Nanobody replacements against a bacterial nucleotidyltransferase domain

The target was a bacterial nucleotidyltransferase domain-containing protein.

Target sequence: MPGIFFPSSSPRFADPGRTVAELKTLSSALGERNALIERICLFGSYAEGNACARSDADVLVVLSRDRRPVRERLEEFLLAFADAPVPVDVLVCTRSELDEARKEGNRFMNRAASGIDLYRRV

Starting nanobody, numbered sequentially along the chain: QVQLQESGGGLVQAGGSLRLSCAASERISSSYTVGWFRQGPGKEREFAAAIILAGDRTYYADSVKGRFTISRDNDKNTVYLQMNSLKPDDTAVYYCAASKYGTRRYFRSGESVDYWGQGTQVTVSS

The predicted pose of the binder on its target:
Amino acid sequence: MPGIFFPSSSPRFADPGRTVAELKTLSSALGERNALIERICLFGSYAEGNACARSDADVLVVLSRDRRPVRERLEEFLLAFADAPVPVDVLVCTRSELDEARKEGNRFMNRAASGIDLYRRV
Amino acid sequence: QVQLQESGGGLVQAGGSLRLSCAASERISSSYTVGWFRQGPGKEREFAAAIILAGDRTYYADSVKGRFTISRDNDKNTVYLQMNSLKPDDTAVYYCAASKYGTRRYFRSGESVDYWGQGTQVTVSS
Repeated sequence: MPGIFFPSSSPRFADPGRTVAELKTLSSALGERNALIERICLFGSYAEGNACARSDADVLVVLSRDRRPVRERLEEFLLAFADAPVPVDVLVCTRSELDEARKEGNRFMNRAASGIDLYRRV
Repeated sequence: QVQLQESGGGLVQAGGSLRLSCAASERISSSYTVGWFRQGPGKEREFAAAIILAGDRTYYADSVKGRFTISRDNDKNTVYLQMNSLKPDDTAVYYCAASKYGTRRYFRSGESVDYWGQGTQVTVSS
């Protein structure tokens, strides 16, 4: 039913656990559709258990490789998380970019990569 | 290692305009976010404006929205902050900042900033 307004069906996720579960479901679907995705990690307030009603979710997508311009890479994943139950801030990197950032001691990337796995390719 | 150099600060009367520049010592990838923070007398450093170089997406603190415009010049590795309708409350040291991997929220808090400039003084007189 495209084009129908659903104002009463707006997300009202007061339960952070349910939000994380929905993000896991969305992330699994993304991983199954895109073979380049190695991991999707949740970090920030939802991963730390201190999210509030105004909290955005923070997500790191780790790709095995990607030689596209960063803008194209980022646009794909912003669209992919558009259906999430809360706003999602997305960071996208390749495995090699992640390894480099961690070798450099980048505190932000270490925190992001140490979050909750929403998806991990076996 | 990226070094950031600010320029364009100075003294200006209220209602006036200034343009700050932030030059990077080397070409930085489009994955970076570059922006401006400011610290007024006796205040904590606060976020002012940012540009995500991939797609030139910009965002601003509420206190400067509509008056400040951030932009960049790819050819010169330079980011600009055009400051219009300046108020005495805009008096501060303005710092350029760059983040290789940060999100919007963590850039605004400064937590993801990898490189800071040394700052340039902006003084707005009445």

Every structure and every effect on binding here was a computational prediction, and none was measured.

Round 1. The predicted effect of p.Ser29Asp/p.Tyr32Ala was stronger binding than the starting design. Neither CDR1 position touched the target consistently, before or after. Over in CDR3, however, Thr103 gained a hydrogen bond to target Asp58, and the Arg104 backbone gained one to target Asp89. The benefit may therefore have been indirect. Both replacements went forward as the baseline.

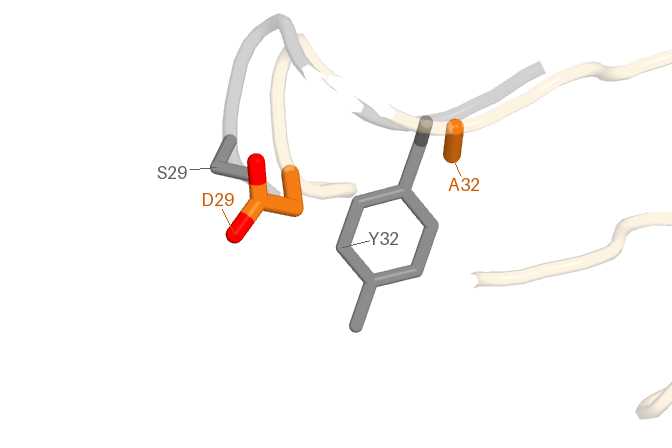
The site of p.Ser29Asp/p.Tyr32Ala, with old side chains gray and new ones orange; target residues, blue in these close-ups, were too distant to draw. Only one of the repeated predictions is pictured each time, with dashes for its possible hydrogen bonds; the text counts only contacts that most of the models share.

Round 2. Predicted binding after p.Gly55Ser/p.Thr103Tyr: sharply reduced, tentatively. Gly55 in CDR2 had grazed target Arg71, while Thr103 had bonded to target Asp58 and rested against Asp89. The variant could not be placed reliably on the target. A tyrosine ring may have crowded that acidic patch, but the pair could not be separated, and the baseline stayed.

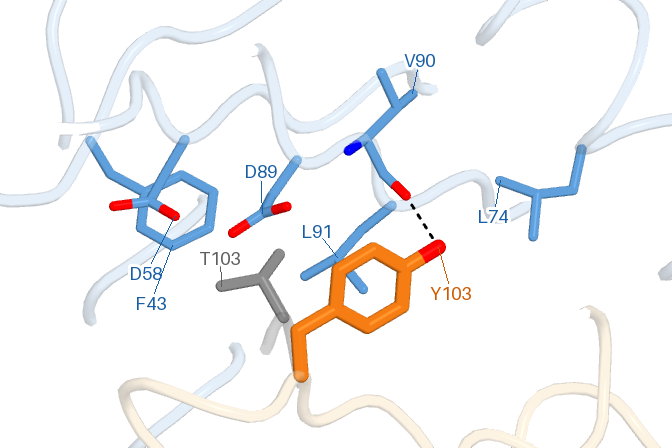
The site of p.Thr103Tyr, with target Phe43, Asp58, Asp89 and Leu91.

Round 3. The takeaway for p.Ser112Phe was that modelled binding deteriorated badly. This CDR3 serine had touched target Phe108, and phenylalanine reached Arg107 and Arg111 too. New hydrogen bonds formed elsewhere, but both from round 1 disappeared, as did the contact of binder Tyr101 with target Leu91. The ring probably pushed the loop out of position, and it was discarded.

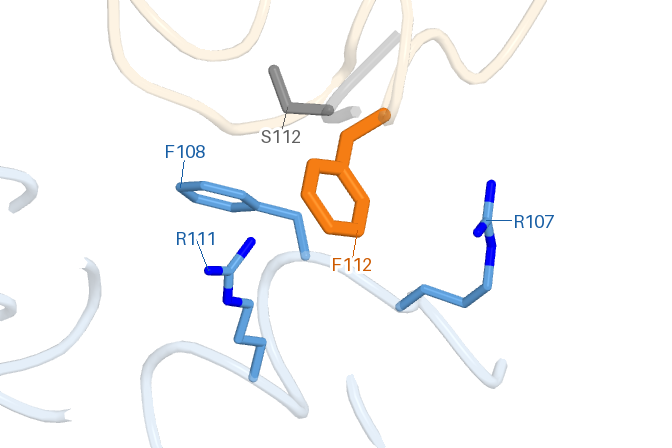
The site of p.Ser112Phe, with target Arg107, Phe108 and Arg111.

Round 4. The expected effect of p.Ser31Gly/p.Ser112His was much weaker binding. The binder's Ser31 had sat against target Val70, and its Ser112 against Phe108. No dependable arrangement of the complex emerged, so neither replacement was kept. Another ring at 112 echoed round 3, although removing the side chain at 31 could also have contributed.

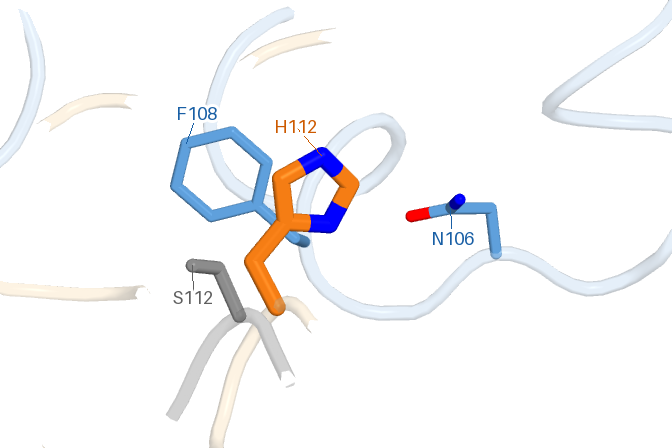
The site of p.Ser112His, with target Asn106 and Phe108.

Round 5. Predicted binding after p.Arg105Lys/p.Tyr106Pro: greatly reduced, tentatively. In CDR3, Arg105 had skimmed target Gly44, Ser45, Asp58 and Asp89, while Tyr106 had lain across Phe43, Gly44, Asp58, Phe108 and Arg111. The variant's position was uncertain, and the baseline stood. Lysine preserved the charge, whereas proline removed a broad ring and constrained the backbone, making it the likelier, though unproven, cause.

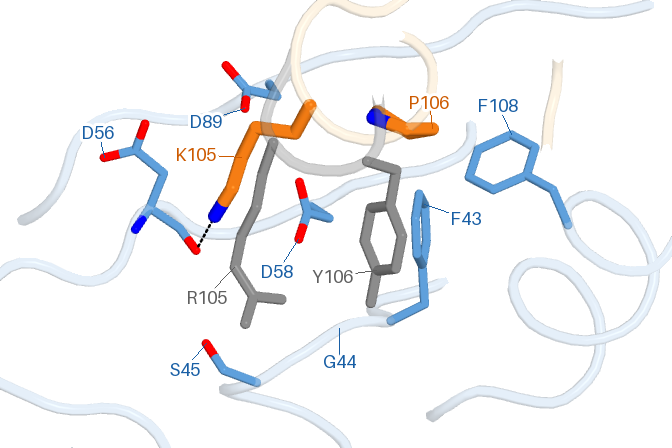
The site of p.Arg105Lys/p.Tyr106Pro, with target Phe43, Gly44, Asp58, Asp89 and Phe108.

Round 6. The takeaway for p.Tyr101Phe was that computed binding deteriorated. Without its hydroxyl, this CDR3 ring still met target Leu91, Ala101 and Met109, but it lost Phe108. The hydrogen bonds from binder Thr103 and Arg104 went as well. The hydroxyl may have helped seat the ring and the adjoining loop, so tyrosine stayed.

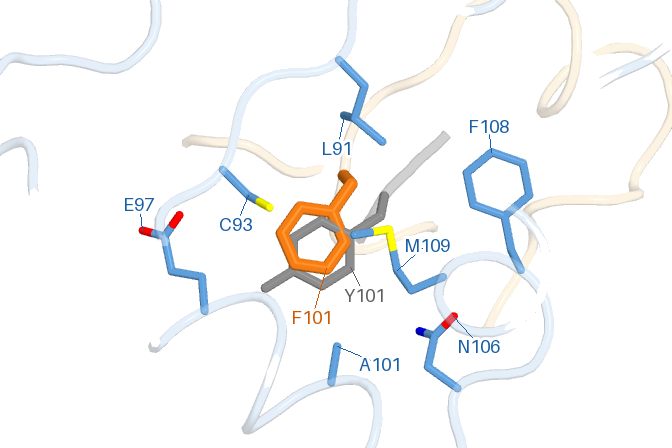
The site of p.Tyr101Phe, with target Leu91, Ala101, Phe108 and Met109.

Round 7. The modelled effect of p.Gly102Tyr was far weaker binding. This CDR3 glycine had brushed target Leu91 and Phe108, whereas tyrosine leaned on Leu74. Binder Thr103 traded its bond to target Asp58 for contact with Phe108, Tyr101 left Phe108, and Ala54 left target Arg71. The loop seemed to need glycine's small size or backbone freedom, and glycine was retained.

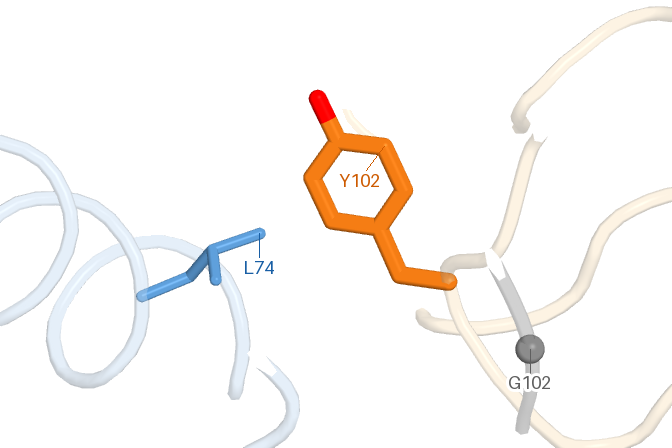
The site of p.Gly102Tyr, with target Leu74 and the old binder laid onto the new pose.

Round 8. Binding expected after p.Ser31Thr/p.Arg57Ala: reduced, tentatively. Threonine preserved the contact with target Val70, while shortening Arg57 in CDR2 ended its light touch on target Leu74 and Leu78. Binder Ala54 also lost target Arg71, and Tyr101 lost Phe108. The arginine may have steadied the edge of the interface, but it was not tested alone. Neither replacement went forward.

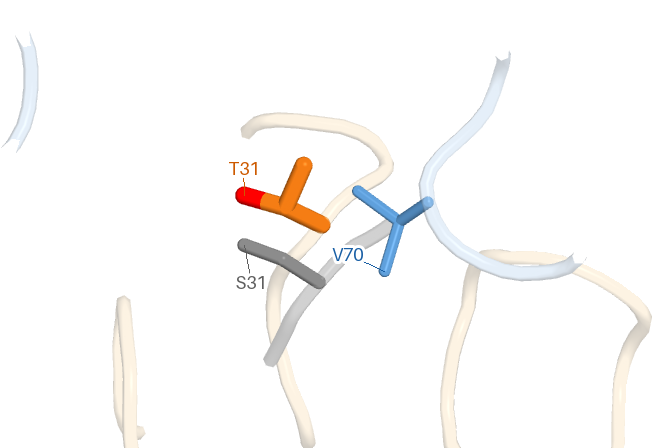
The site of p.Ser31Thr, with target Val70.

Round 9. The takeaway for p.Thr103Arg was that predicted binding deteriorated steeply. A positive charge might seem suited to target Asp58 and Asp89, yet arginine merely rested against Asp89 and formed no salt bridge. Threonine's hydrogen bond to Asp58 vanished, along with the backbone bond from binder Arg104 to Asp89. A short polar side chain apparently fitted better, and the baseline held.

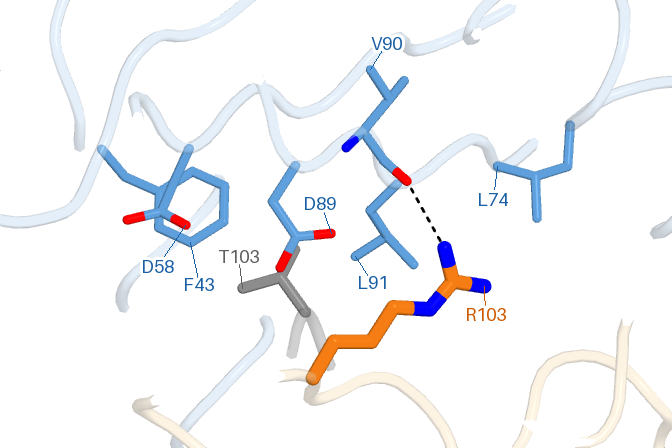
The site of p.Thr103Arg, with target Asp58, Asp89 and Leu91.

Round 10. The predicted effect of p.Thr103Val/p.Ser112Asp was much weaker binding. The complex could not be modelled with confidence, and the pair was dropped. Valine matched threonine's shape but lacked the hydroxyl for bonding to target Asp58, while aspartate put a charge where serine had met target Phe108. Either could have been responsible.

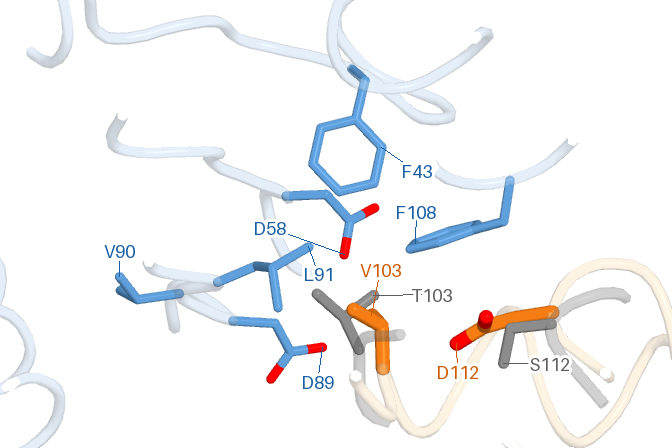
The sites of p.Thr103Val/p.Ser112Asp, with target Asp58, Asp89 and Phe108.

Round 11. Predicted binding after p.Ala54Trp/p.Gly102Leu: severely reduced, tentatively. Ala54 in CDR2 had nestled against target Val70 and Arg71, and Gly102 had lain near Leu91 and Phe108. With both enlarged, no trustworthy binding geometry was found, and the baseline remained. Crowding was plausible and agreed with round 7, though tryptophan's share was unknown.

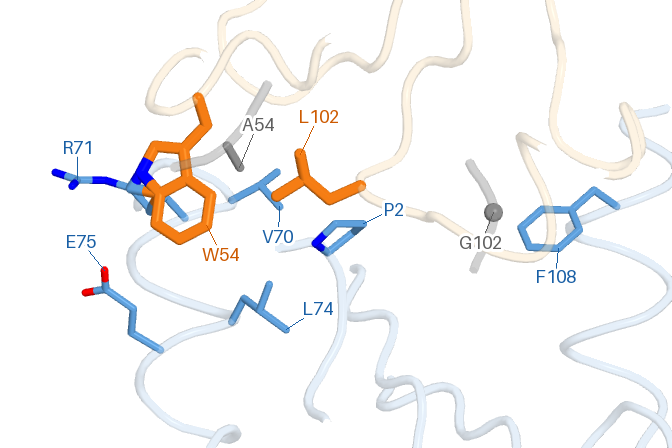
The sites of p.Ala54Trp/p.Gly102Leu, with target Val70, Arg71, Leu74 and Phe108.

Round 12. The takeaway for p.Leu53Ser was that modelled binding improved. This CDR2 leucine had made no lasting contact, but serine met target Arg71. Binder Ala54 moved from Arg71 to target Leu74 and Glu75, and Tyr101 gained Cys93. The price was Ser31's firm contact with target Val70 and a salt bridge from binder Lys100 to target Glu104. The smaller residue probably let CDR2 settle differently against the helix, and it joined the baseline.

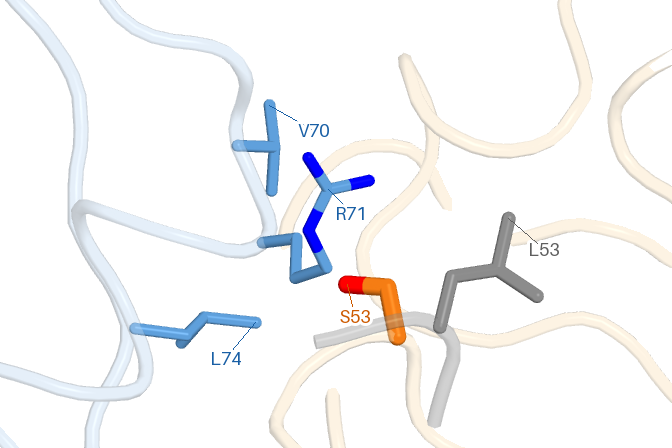
The site of p.Leu53Ser, with target Val70, Arg71 and Leu74 and the old binder laid onto the new pose.

Round 13. The computed effect of p.Ser30Asn/p.Ser31Phe was stronger binding. Like the serines before them, both CDR1 residues only grazed target Val70, with Asn30 also brushing Pro69. The gains lay nearby: the binder's Asp29 formed backbone-to-backbone hydrogen bonds with target Val70 and Arg71, and Ser53 gained a backbone hydrogen bond to Arg71. Together the replacements may have aligned CDR1 with the start of the helix, and both entered the baseline.

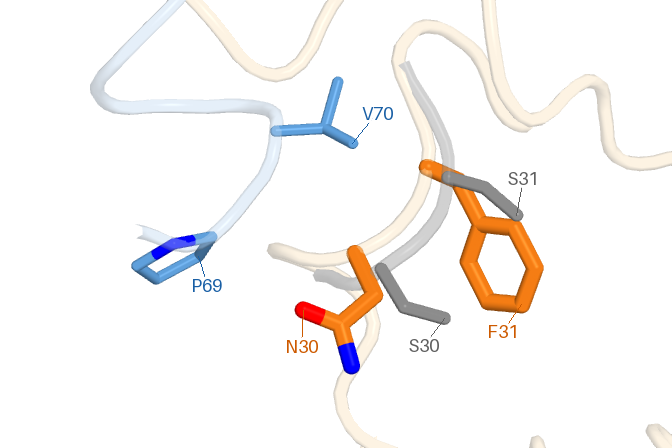
The site of p.Ser30Asn/p.Ser31Phe, with target Pro69 and Val70.

Round 14. Binding expected after p.Asn30His/p.Tyr106Asp: reduced, tentatively. Histidine kept asparagine's faint contacts. Aspartate still touched target Phe108, but gave up Phe43 and replaced a hydrogen bond to Asp58 with a close approach of negative charges. Binder Ser53 also lost its bond to target Arg71, and Tyr101 lost Leu91. Repulsion and the missing ring were the likelier causes, and the pair was set aside.

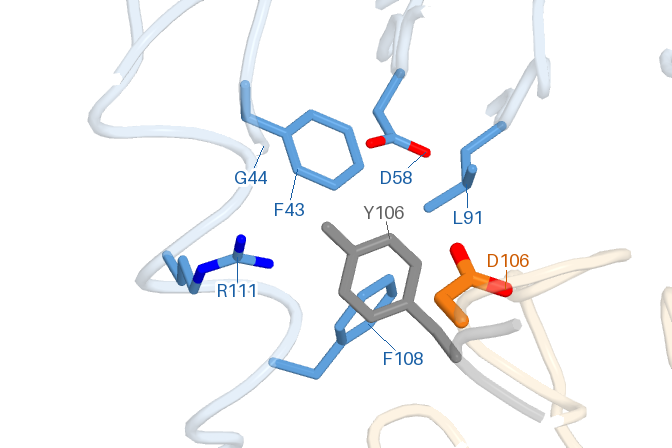
The site of p.Tyr106Asp, with target Phe43, Asp58 and Phe108.

Round 15. The takeaway for p.Tyr101Arg/p.Arg104Phe was that computed binding deteriorated heavily. Tyr101 had covered target Leu91, Cys93, Glu97 and Met109, and arginine kept only Met109. Phenylalanine at 104 lost the salt bridge to target Asp89 and found no stable partner. CDR2 contacts with the target helix went too. Charge on a mostly nonpolar patch and a ring in place of an ion pair both looked unsuitable, and neither was kept.

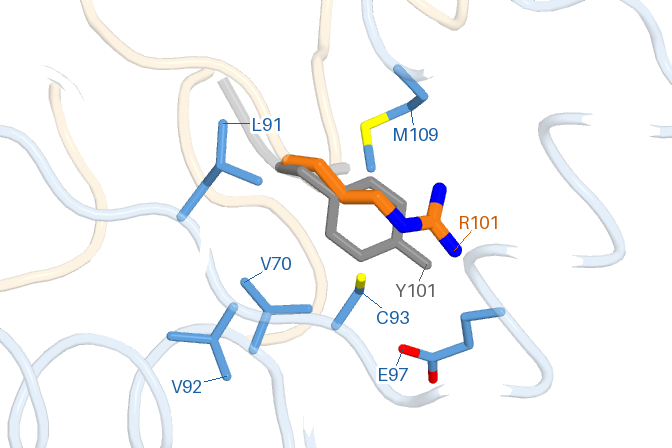
The site of p.Tyr101Arg, with target Leu91, Cys93, Glu97 and Met109.

Round 16. The expected effect of p.Tyr106Trp was that binding got neither stronger nor weaker. Tryptophan kept the contacts with target Phe43, Asp58 and Phe108, including the hydrogen bond to Asp58, and also reached Arg111. The site seemed to accept either aromatic hydrogen-bond donor. With no clear gain, tyrosine stayed.

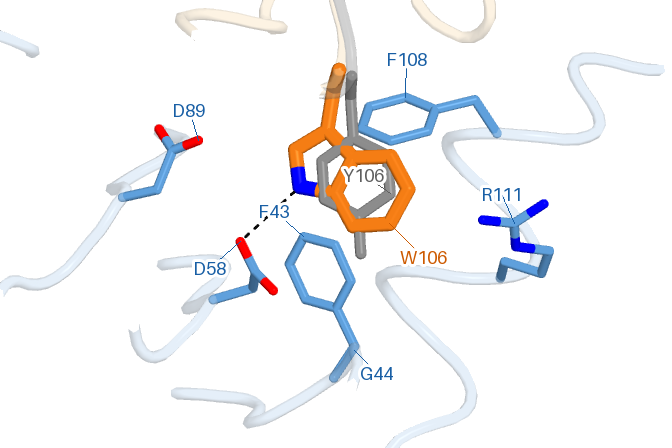
The site of p.Tyr106Trp, with target Phe43, Asp58, Phe108 and Arg111.

Round 17. Predicted binding after p.Ala32Met/p.Tyr101Ala: much reduced, tentatively. Methionine pressed against target Leu74, which Ala32 had only skimmed. Alanine at 101 kept target Leu91 and Met109 but lost Cys93 and Glu97, and the backbone bonds from binder Asp29 and Ser53 to target Arg71 disappeared. The lost ring, added bulk in CDR1, or both may have unseated the binder, so the baseline stood.

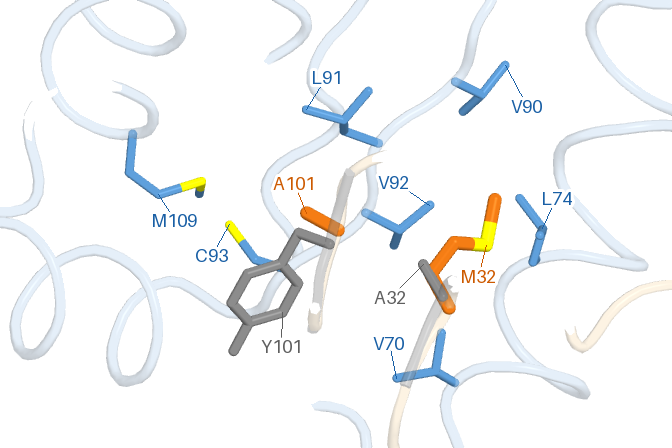
The sites of p.Ala32Met/p.Tyr101Ala, with target Leu74, Leu91, Cys93 and Met109.

The best design was that of round 13, carrying p.Ser29Asp/p.Ser30Asn/p.Ser31Phe/p.Tyr32Ala/p.Leu53Ser. Its interface was modelled confidently, and its predicted binding was far better than the start's.

Final sequence: QVQLQESGGGLVQAGGSLRLSCAASERIDNFATVGWFRQGPGKEREFAAAIISAGDRTYYADSVKGRFTISRDNDKNTVYLQMNSLKPDDTAVYYCAASKYGTRRYFRSGESVDYWGQGTQVTVSS

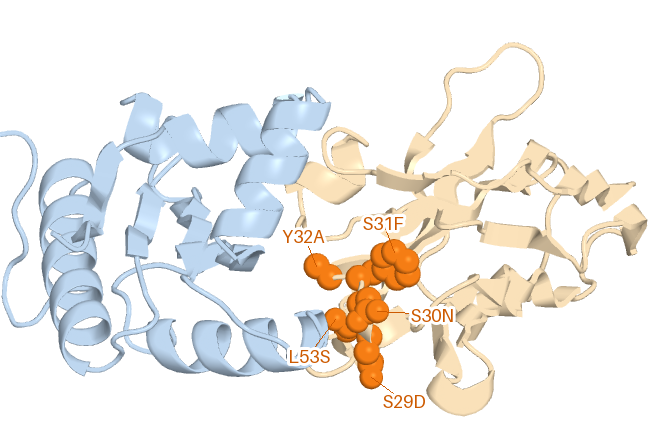
The whole final complex, with the target pale blue, the binder pale orange and side chains that differ from the start as orange spheres.

So what did this target want? The predictions favored leaving CDR3 intact: Tyr101, hydroxyl included, against target Leu91, Cys93, Glu97 and Met109, glycine at 102, and an aromatic donor at 106 spanning target Phe43, Asp58 and Phe108. At the acidic patch, they favored short, polar Thr103, which ended up hydrogen-bonded to target Asp89, with binder Arg104 and Arg105 forming salt bridges to Asp89 and Asp58 respectively. Small Ser112 suited target Phe108, flanked by binder Glu111 pairing with target Arg111 and Asp114 bonding to target Asn106, though those two were never varied.

The predicted gains came from CDR1 and CDR2, facing the target helix from Val70 to Glu75. There the favored design had small residues at 32, 53 and 54, Asn30 and Phe31 as a pair, and Asp29 making backbone bonds and a salt bridge to target Arg71. The predictions argued against bulk at binder positions 102, 103 and 112, against losing the tyrosine at 101 and, less directly, against negative charge beside target Asp58 or removing the positive charge beside Asp89.